A glutamate projecting from a helix is the landmark of this site on a prefoldin from flowering plants (Mesangiospermae). Charged and aliphatic side chains line the same helix, with short β-strands and a second helix nearby. The binder is a 114-residue nanobody, numbered sequentially along its chain and not by an antibody scheme. Every structure and every effect on binding described here is computed, not measured.

Target sequence: MAFTATASSSSGPTNKASAAADPKVGLLRELKSHEIAVDELNHLPSSRAVYQRNGNLFFRMTIQKATAMEQRELDSAKAKLKVLDASS

Starting nanobody: QVQLVESGGGLVQAEGSLRLSCLVSGDTFIYGSFGWYRQAPGKQREFVARIYSHNFIIYADSVRGRFTISKDNSKKTLYLQMGSLQPEDTAVYYCRLSYYGSYWGQGTQVTVSS

Computed backbone of the complex, before any changes:
Amino acid sequence: MAFTATASSSSGPTNKASAAADPKVGLLRELKSHEIAVDELNHLPSSRAVYQRNGNLFFRMTIQKATAMEQRELDSAKAKLKVLDASS
Amino acid sequence: QVQLVESGGGLVQAEGSLRLSCLVSGDTFIYGSFGWYRQAPGKQREFVARIYSHNFIIYADSVRGRFTISKDNSKKTLYLQMGSLQPEDTAVYYCRLSYYGSYWGQGTQVTVSS
């Protein structure tokens, strides 16, 4: 059962409903997204070009750079999770 | 549970274009990693394109410059715009979601006649 949809009754739904009822759930989903990206990028040939879409523009970069960017985001999400766990 | 449904396949002449769609049910669309794969008769399923978080996009060399992957989060739909189609692009095309496992659609047939 998805725990985000059923847990929003006590939190102000107008300002937090789209971010999930529990900020830890949103952070865990973000963390998983970055884990998937790092894992999949590490399994690609190092010569494969990566494109990042930003609006109407595409930026070409290396697998190594894309992986480093995703790893940085993963580390940031893990750090945020530690803060939430320590303050609970 | 997650369901993926491909559509948009069909018969097209060489140098033609098609747009494939993959409608995704469930709550995972925003956070998942998505891709298109294809399988021609007698061949192994092969990677075509993937899109990750932060809109990182990777293409197989054989389709780069001709195919474009994109997503519409509001419609929970993954797209593959295919241009400059050639007979070797003939295959069943599958969408795939990576999120706590792999989920595959049933496939949509693309046939490119010469």

The glutamate is the target's Glu40, and in the starting model it is met by the binder's Ser33, Arg50, Tyr52 and Ser98. CDR1 and CDR3 lie along that helix, while CDR2 runs beside the target's strand at Tyr51 to Arg53. Each step is compared with the reference, the best design so far, which is initially the starting nanobody. All replacements are in the binder.

The first step, Tyr31Leu/His54Arg/Asn55Leu, comes out behind in the prediction. In the reference, Tyr31 of CDR1 rests on the target's Arg29 and Glu30. In CDR2, His54 hydrogen-bonds to the target's Gln52 and Glu70, and Asn55 pairs its backbone with the target's Arg53. The variant cannot be placed reliably, so it is unclear which of these contacts suffers.

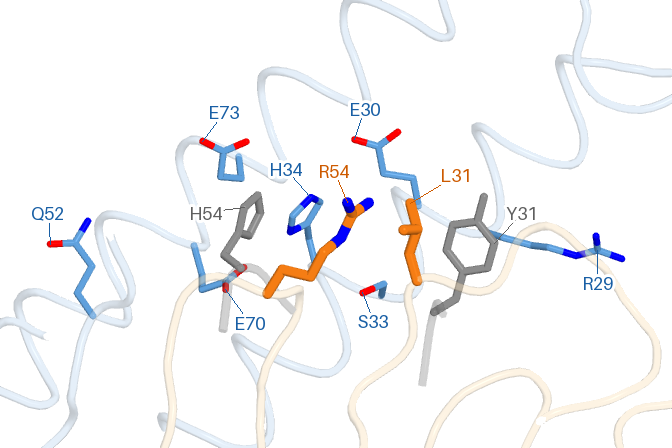
Tyr31Leu and His54Arg near the target's Arg29, Glu30, Gln52 and Glu70, with old side chains in gray, new ones in orange and target residues in blue. Each close-up shows one of several predicted models, with close polar atoms joined by dashes; the text goes by what most predictions agree on, which may be fewer bonds.

Ser33Ile/Ile58Phe/Tyr59Arg is strongly disfavored by the calculation and yields no dependable model of the complex. Isoleucine cannot keep the hydrogen bond from the binder's Ser33 to the target's Glu40. Phenylalanine may also fit poorly where Ile58 sits among the target's Leu44, Arg48 and Val50, and arginine removes the ring that lay against the target's Tyr51.

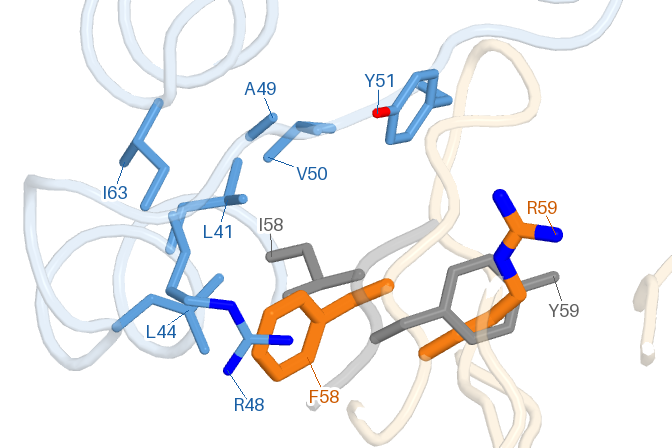
Ile58Phe and Tyr59Arg beside the target's Leu44, Arg48, Val50 and Tyr51.

Tyr31Ser/Tyr52Arg/Ser98Arg gives a large predicted loss. The binder's Tyr52 and Ser98 both hydrogen-bond to the target's Glu40, and arginines might seem natural partners for an acid. However, the binder's Arg50 already pairs with it, so further long cations could crowd and repel one another. With the binding geometry unresolved, this remains conjecture.

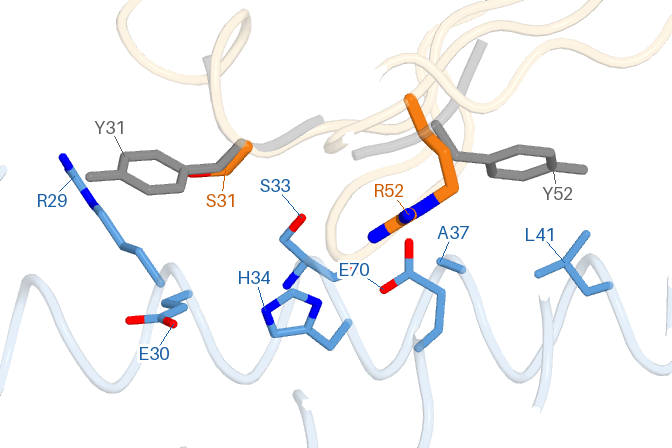
Tyr52Arg and Tyr31Ser laid onto the reference pose, near the target's Arg29, Glu30, Ala37 and Leu41.

In CDR3, Ser98Thr/Tyr99Asp/Tyr100Pro is predicted to impair binding. Both tyrosines lean on the target's Lys32, and Tyr99 also covers the target's Ile36. Aspartate and proline offer much less surface, and proline restricts the loop's backbone, although the modelled complex is too uncertain to confirm either effect.

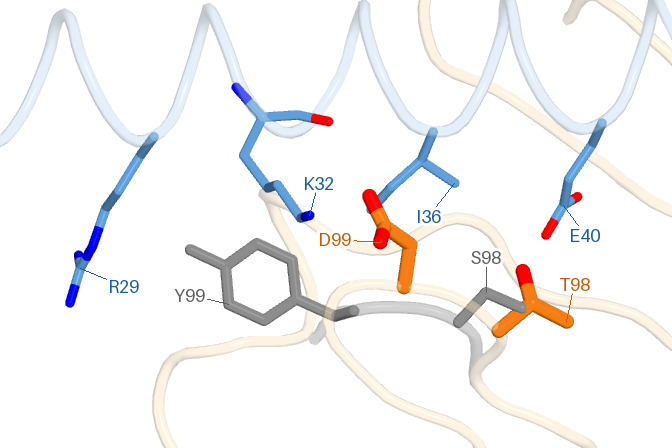
Tyr99Asp and Ser98Thr laid onto the reference pose, with the target's Arg29, Lys32, Ile36 and Glu40.

Ile57Asn/Tyr100Arg falls far behind in the prediction, again without a trustworthy pose. The binder's Ile57 pairs backbone to backbone with the target's Tyr51 and lies against its side chain. Asparagine is more polar and less suited to a strand, while arginine at binder position 100 would bring positive charge toward the target's Lys32. Either could contribute.

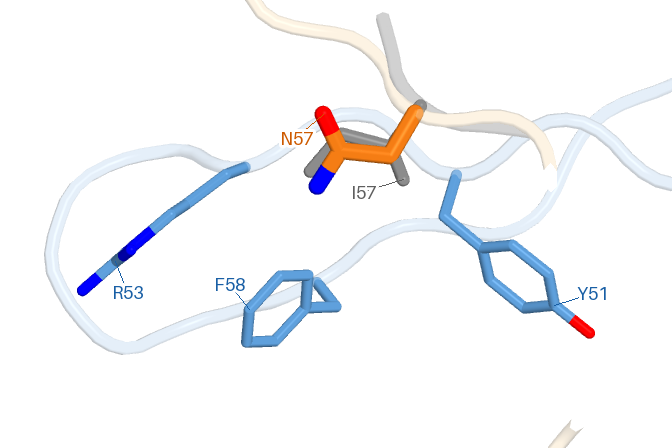
Ile57Asn laid onto the reference pose, next to the target's Tyr51, Arg53 and Phe58.

Tyr52Leu/Tyr99Phe is favored by the calculation and becomes the reference. Leu52 keeps the contact with the target's Ala37 and reaches its Leu41, giving up the tyrosine's hydrogen bond to Glu40. Phe99 stays on the target's Lys32 and exchanges Ile36 for Arg29. The binder's Ser98 also loses its bond to Glu40. Better nonpolar packing along the helix may outweigh the lost bonds, but the shares of the two replacements cannot be separated.

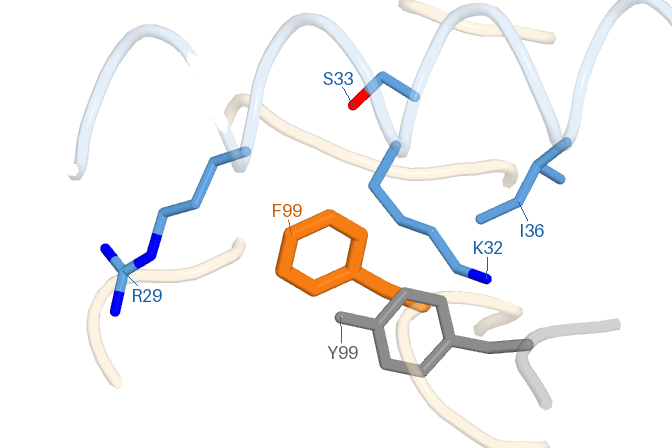
Tyr99Phe among the target's Arg29, Lys32, Ser33 and Ile36.

Tyr100Val/Ser102Tyr brings a predicted loss. Valine only grazes the target's Lys32 and Ile36, whereas Tyr100 lay against the lysine, and binder position 102 makes no lasting contact with either side chain. The binder's Ser98 regains its bond to the target's Glu40, apparently without making up for the missing ring.

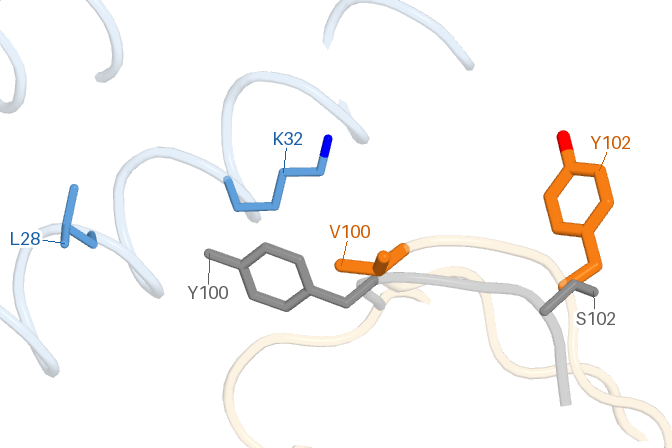
Tyr100Val and Ser102Tyr, shown with the target's Leu28 and Lys32.

Ser33Lys/Ser53Ala/Ser98Asn is disfavored by the calculation. The new lysine does not pair with the target's Glu40, but settles against the target's Ser33, Ile36 and Ala37. The binder's Asn98 and Arg96 engage Glu40 instead. Meanwhile, Ala53 cannot hydrogen-bond to the target's Glu70, and the binder's Leu52 and Tyr59 lose their packing against the target's Ala37 and Tyr51. The new contacts seem not to repay those surrendered.

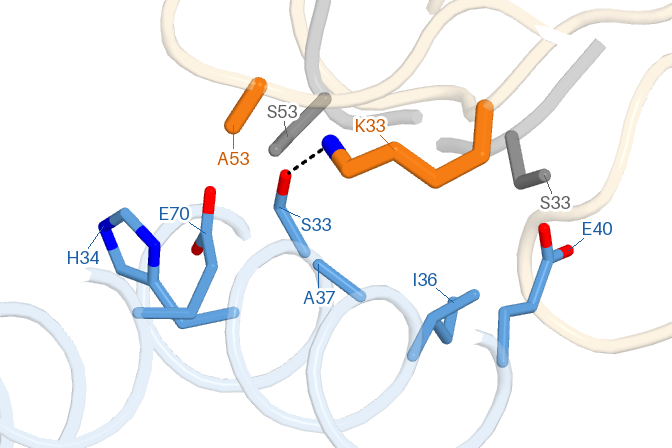
Ser33Lys and Ser53Ala near the target's Ser33, Ile36, Ala37, Glu40 and Glu70.

Ile57Thr/Phe99Asp is predicted to impair binding severely, and the nanobody shifts on the target. Thr57 preserves the backbone pairing with the target's Tyr51 and adds a hydrogen bond to that backbone, but loses isoleucine's contact with the target's Phe58. Asp99 hardly reaches the target's Lys32, despite the opposite charge. The target's Arg29 and Lys32 appear better served by a ring across their aliphatic stems than by a short acid.

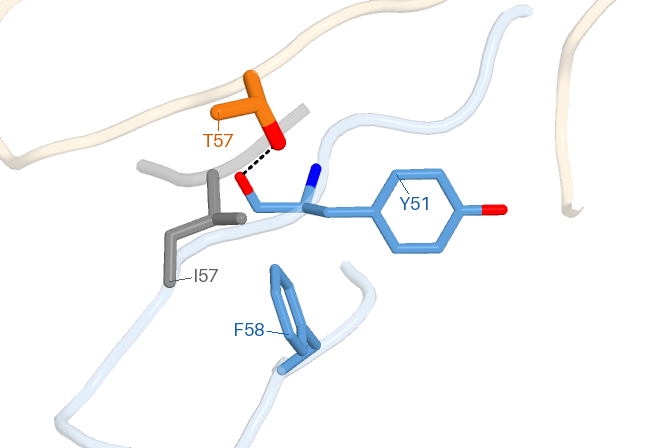
Ile57Thr beside the target's Tyr51 and Phe58.

A large predicted loss follows Asp27Val/Leu52Arg/Ser53Gly, for which no reliable pose emerges. The replacements remove Asp27's salt bridge to the target's Arg29 and Ser53's hydrogen bond to the target's Glu70. They also put a charge where Leu52 meets the target's Ala37 and Leu41, a nonpolar patch that probably suits arginine poorly.

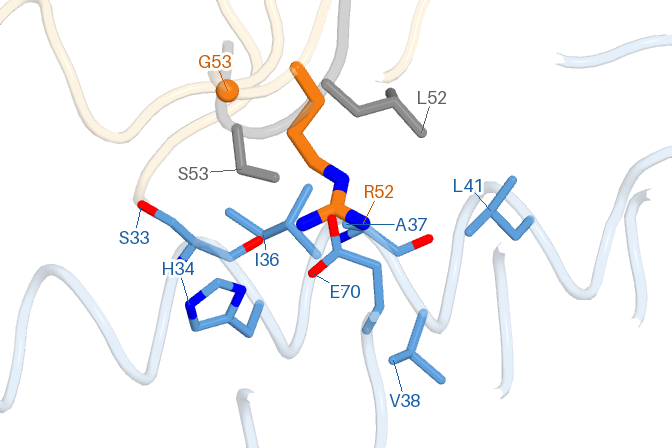
Leu52Arg and Ser53Gly laid onto the reference pose, with the target's Ala37, Leu41 and Glu70.

Tyr31Trp/Gly32Leu/Ser53Gly comes out far behind in the prediction. Trp31 keeps the contact with the target's Arg29 and forms a backbone hydrogen bond to the target's Ser33, but leaves Glu30. Leu32 finds no steady partner, and Gly53 has no hydroxyl for the target's Glu70. The pose shifts, and the binder's Ser33 releases the target's Glu40 as Arg96 takes it up. Added bulk in CDR1 may be displacing the loop.

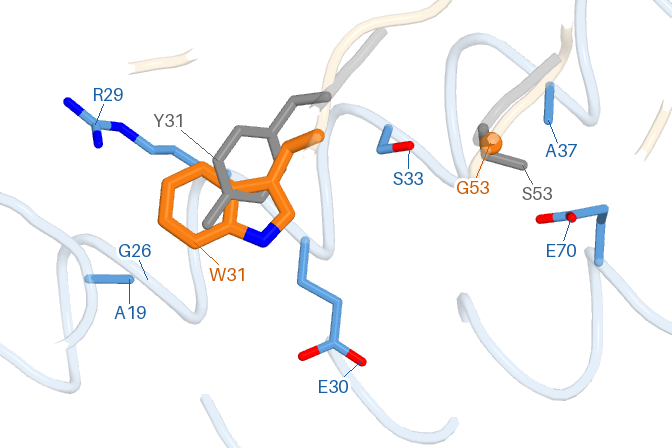
Tyr31Trp and Ser53Gly near the target's Arg29, Glu30, Ser33 and Glu70.

At the same positions, Tyr31His/Gly32Ser/Ser53Gly is disfavored by the calculation, though less heavily. His31 makes the same contacts as the tryptophan, and Ser32 has no steady contact. The bonds from binder positions 33 and 53 to the target's Glu40 and Glu70 are again missing, as is Leu52's contact with the target's Ala37. Bulk alone is therefore unlikely to explain both results.

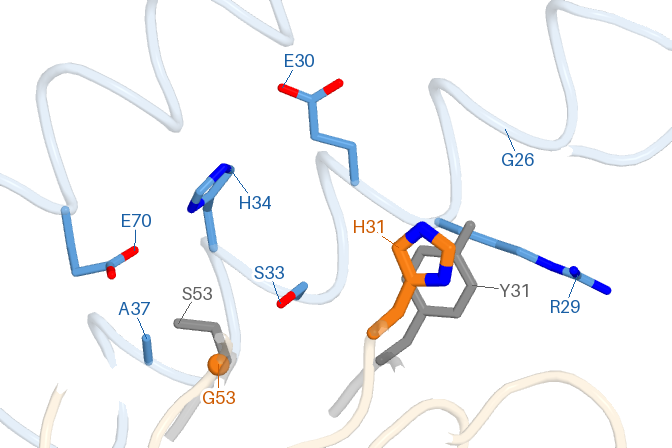
Tyr31His and Ser53Gly with the target's Arg29, Glu30, Ser33 and Glu70.

Tyr31Lys/Ile57Val/Ser102Ala is predicted to impair binding. Lys31 abandons the target's Arg29 and Glu30 for its Ser33, perhaps repelled by the arginine. Val57 keeps the backbone pairing and touches the target's Tyr51 and Phe58, although the binder's Tyr59 slips off Tyr51. Ala102, like the serine before it, has no steady contact.

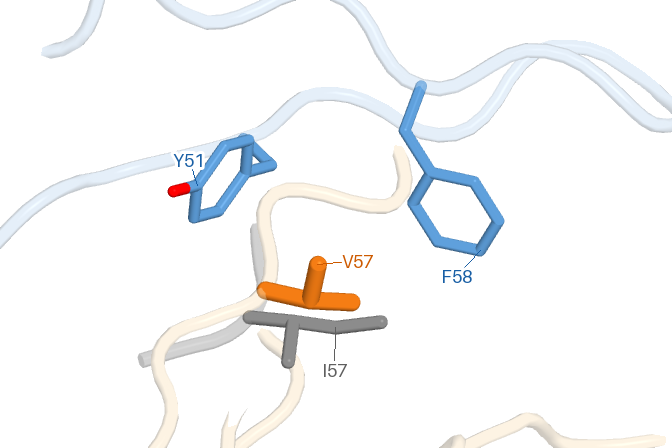
Ile57Val against the target's Tyr51 and Phe58.

Ser53Gly/Tyr100Val also registers a predicted loss. Glycine forfeits the hydrogen bond to the target's Glu70, and valine only brushes the target's Lys32. The binder's His54 and Phe99 gain contacts with the target's His34 and Ile36, but these seem insufficient to offset shortening two side chains that were already engaged.

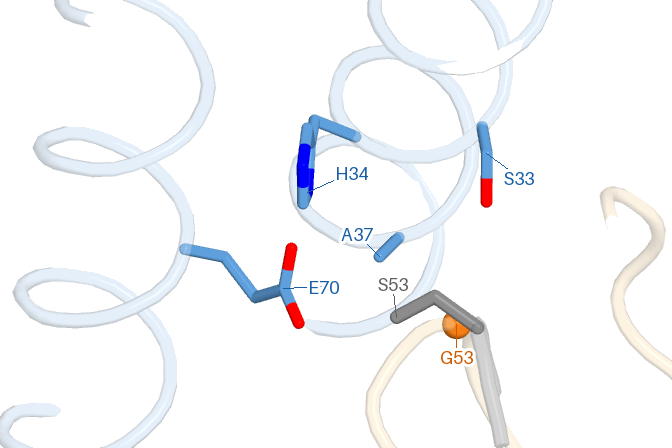
Ser53Gly near the target's Ser33, His34, Ala37 and Glu70.

The calculation strongly disfavors Phe56Tyr/Ile58Met/Ser98Asn. The binder's Phe56 occupies a largely nonpolar pocket formed by the target's Val50, Gln52, Met61, Ala66, Met69 and Glu70. Tyrosine hydrogen-bonds to Gln52 and Glu70 but loses Ala66 and Met69, and the binder's Ser53 lets go of Glu70. Met58 extends to the target's Leu41, and the binder's Asn98 and Arg96 engage its Glu40. The hydroxyl may unsettle the pocket, though the contacts hardly account for so large an effect.

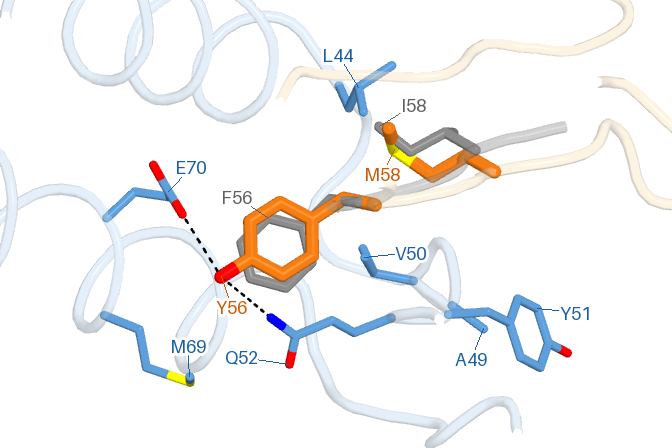
Phe56Tyr and Ile58Met among the target's Leu44, Val50, Gln52, Met69 and Glu70.

Ile30Ser/Ile57Tyr/Ser98Gln comes out ahead in the prediction and is carried forward as the reference. Tyr57 retains the backbone pairing and lies against both Tyr51 and Phe58 of the target, an aromatic surface that plausibly suits a ring. Gln98 rests on the target's Ile36, which serine scarcely reached, and the binder's Ser53 gains packing and a hydrogen bond at the target's Ser33. Binder position 30 has no steady contact before or after. No one replacement can be given the credit.

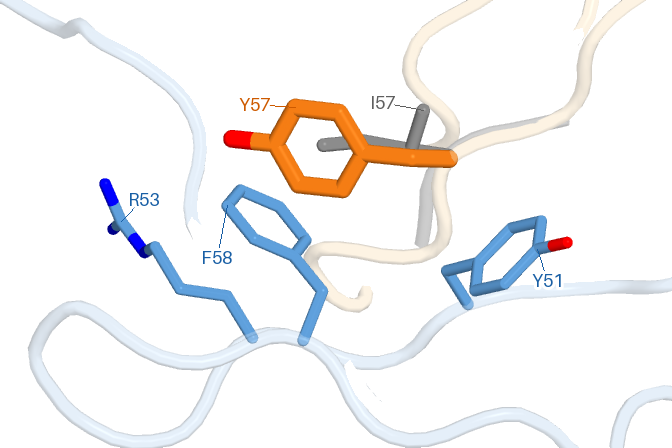
Ile57Tyr with the target's Tyr51, Arg53 and Phe58, the old binder laid onto the new pose.

Arg50His/Phe56Tyr results in a predicted loss. His50 hydrogen-bonds to the target's Glu40, and the salt bridge passes to the binder's Arg96. Tyr56 loses the target's Met69, this time with no hydrogen bonds in return. The binder's Ser53 and His54 also lose contacts with the target's Ser33 and Glu70, respectively. Both variants with Tyr56 thus give up Met69, which suggests that the pocket prefers phenylalanine.

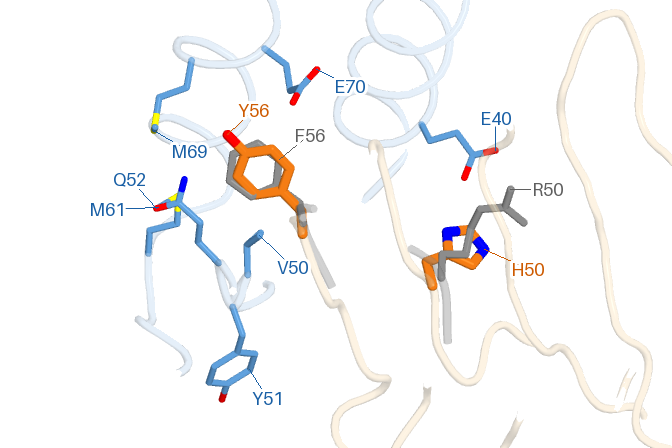
Phe56Tyr and Arg50His with the target's Glu40, Val50, Gln52, Met61, Met69 and Glu70.

Arg50Asn/Asn55Val is predicted to improve binding and becomes the reference. Asn50 hydrogen-bonds to the target's Glu40 while the binder's Arg96 supplies the salt bridge, much as with histidine, so that exchange alone does not explain the gain. Asn55 had only a loose association with the strand in the outgoing reference, whereas Val55 sits against the target's Gln52 and pairs its backbone with Arg53. Valine's β-branched shape may favor this geometry in a way the earlier leucine would not. Some packing by the binder's Ser53 and His54 is lost.

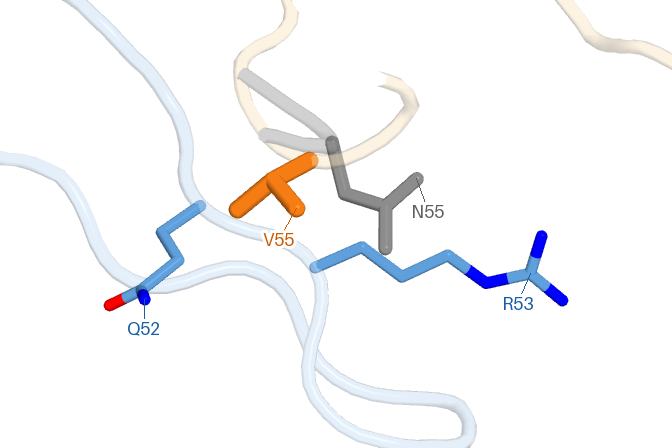
Asn55Val alongside the target's Gln52 and Arg53.

Tyr31Phe/Arg96Pro comes out behind in the prediction. Phe31 keeps the target's Arg29 and spreads onto its Lys32 and Ile36, but proline abolishes the salt bridge to the target's Glu40. The binder's Ser33 also loses its bond to that glutamate, and Tyr59 leaves the target's Tyr51. With Arg50 already replaced, Glu40 is left without a salt bridge, a likely cost that the extra packing does not cover.

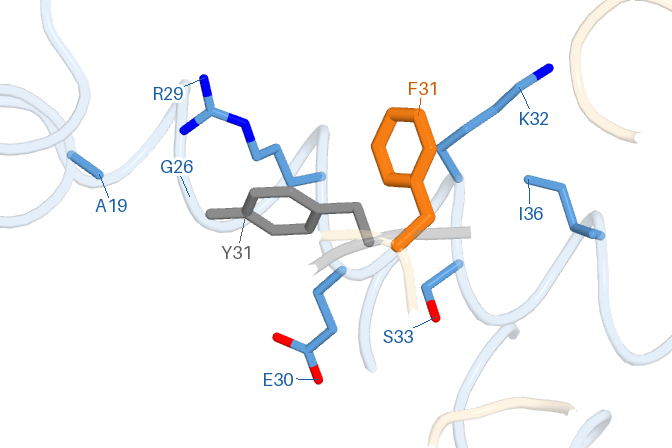
Tyr31Phe near the target's Arg29, Lys32, Ser33 and Ile36.

The best design overall is the reference established by Arg50Asn/Asn55Val, which carries Ile30Ser/Arg50Asn/Tyr52Leu/Asn55Val/Ile57Tyr/Ser98Gln/Tyr99Phe. It comes out far ahead of the starting nanobody in the prediction, and its interface is modelled with confidence.

Final sequence: QVQLVESGGGLVQAEGSLRLSCLVSGDTFSYGSFGWYRQAPGKQREFVANILSHVFYIYADSVRGRFTISKDNSKKTLYLQMGSLQPEDTAVYYCRLQFYGSYWGQGTQVTVSS

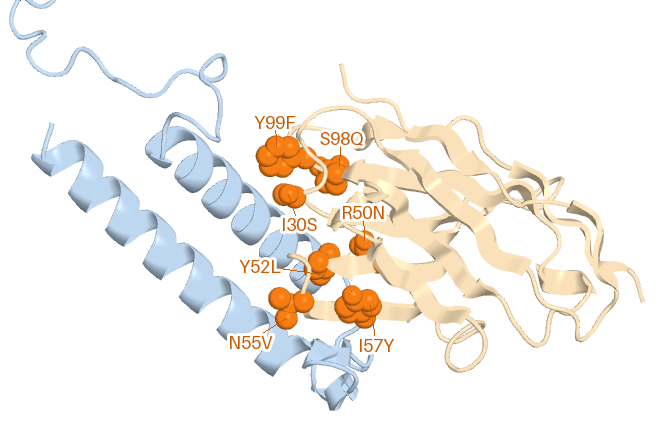
The whole final complex, with the target in pale blue, the binder in pale orange and side chains that differ from the start as orange spheres.

Since every step combines replacements, the preferences of this target are inferences. At the target's Glu40, the predictions favor compact hydrogen-bond donors, the binder's Ser33 and Asn50, together with a salt bridge from Arg96. Along the rest of that helix they favor Leu52 against the target's Ala37 and Leu41, Gln98 against its Ile36, and the rings of Tyr31, Phe99 and Tyr100 over its Arg29 and Lys32, with the binder's Asp27 countering the arginine's charge.

Beside the target's strand, the predictions favor backbone pairing through the binder's Val55 and Tyr57, with Tyr57 and Tyr59 meeting the target's Phe58 and Tyr51, respectively. The binder's Phe56 and Ile58 supply nonpolar packing around the target's Val50, and Ser53 offers a hydroxyl to the target's Glu70. The calculations argue against designs with arginine at binder position 52, tyrosine at 56, a small polar residue at 57 or aspartate at 99. They likewise disfavor those that remove the hydroxyl at 53, replace the tyrosine at 31 or 100, or leave the target's Glu40 without a positive partner.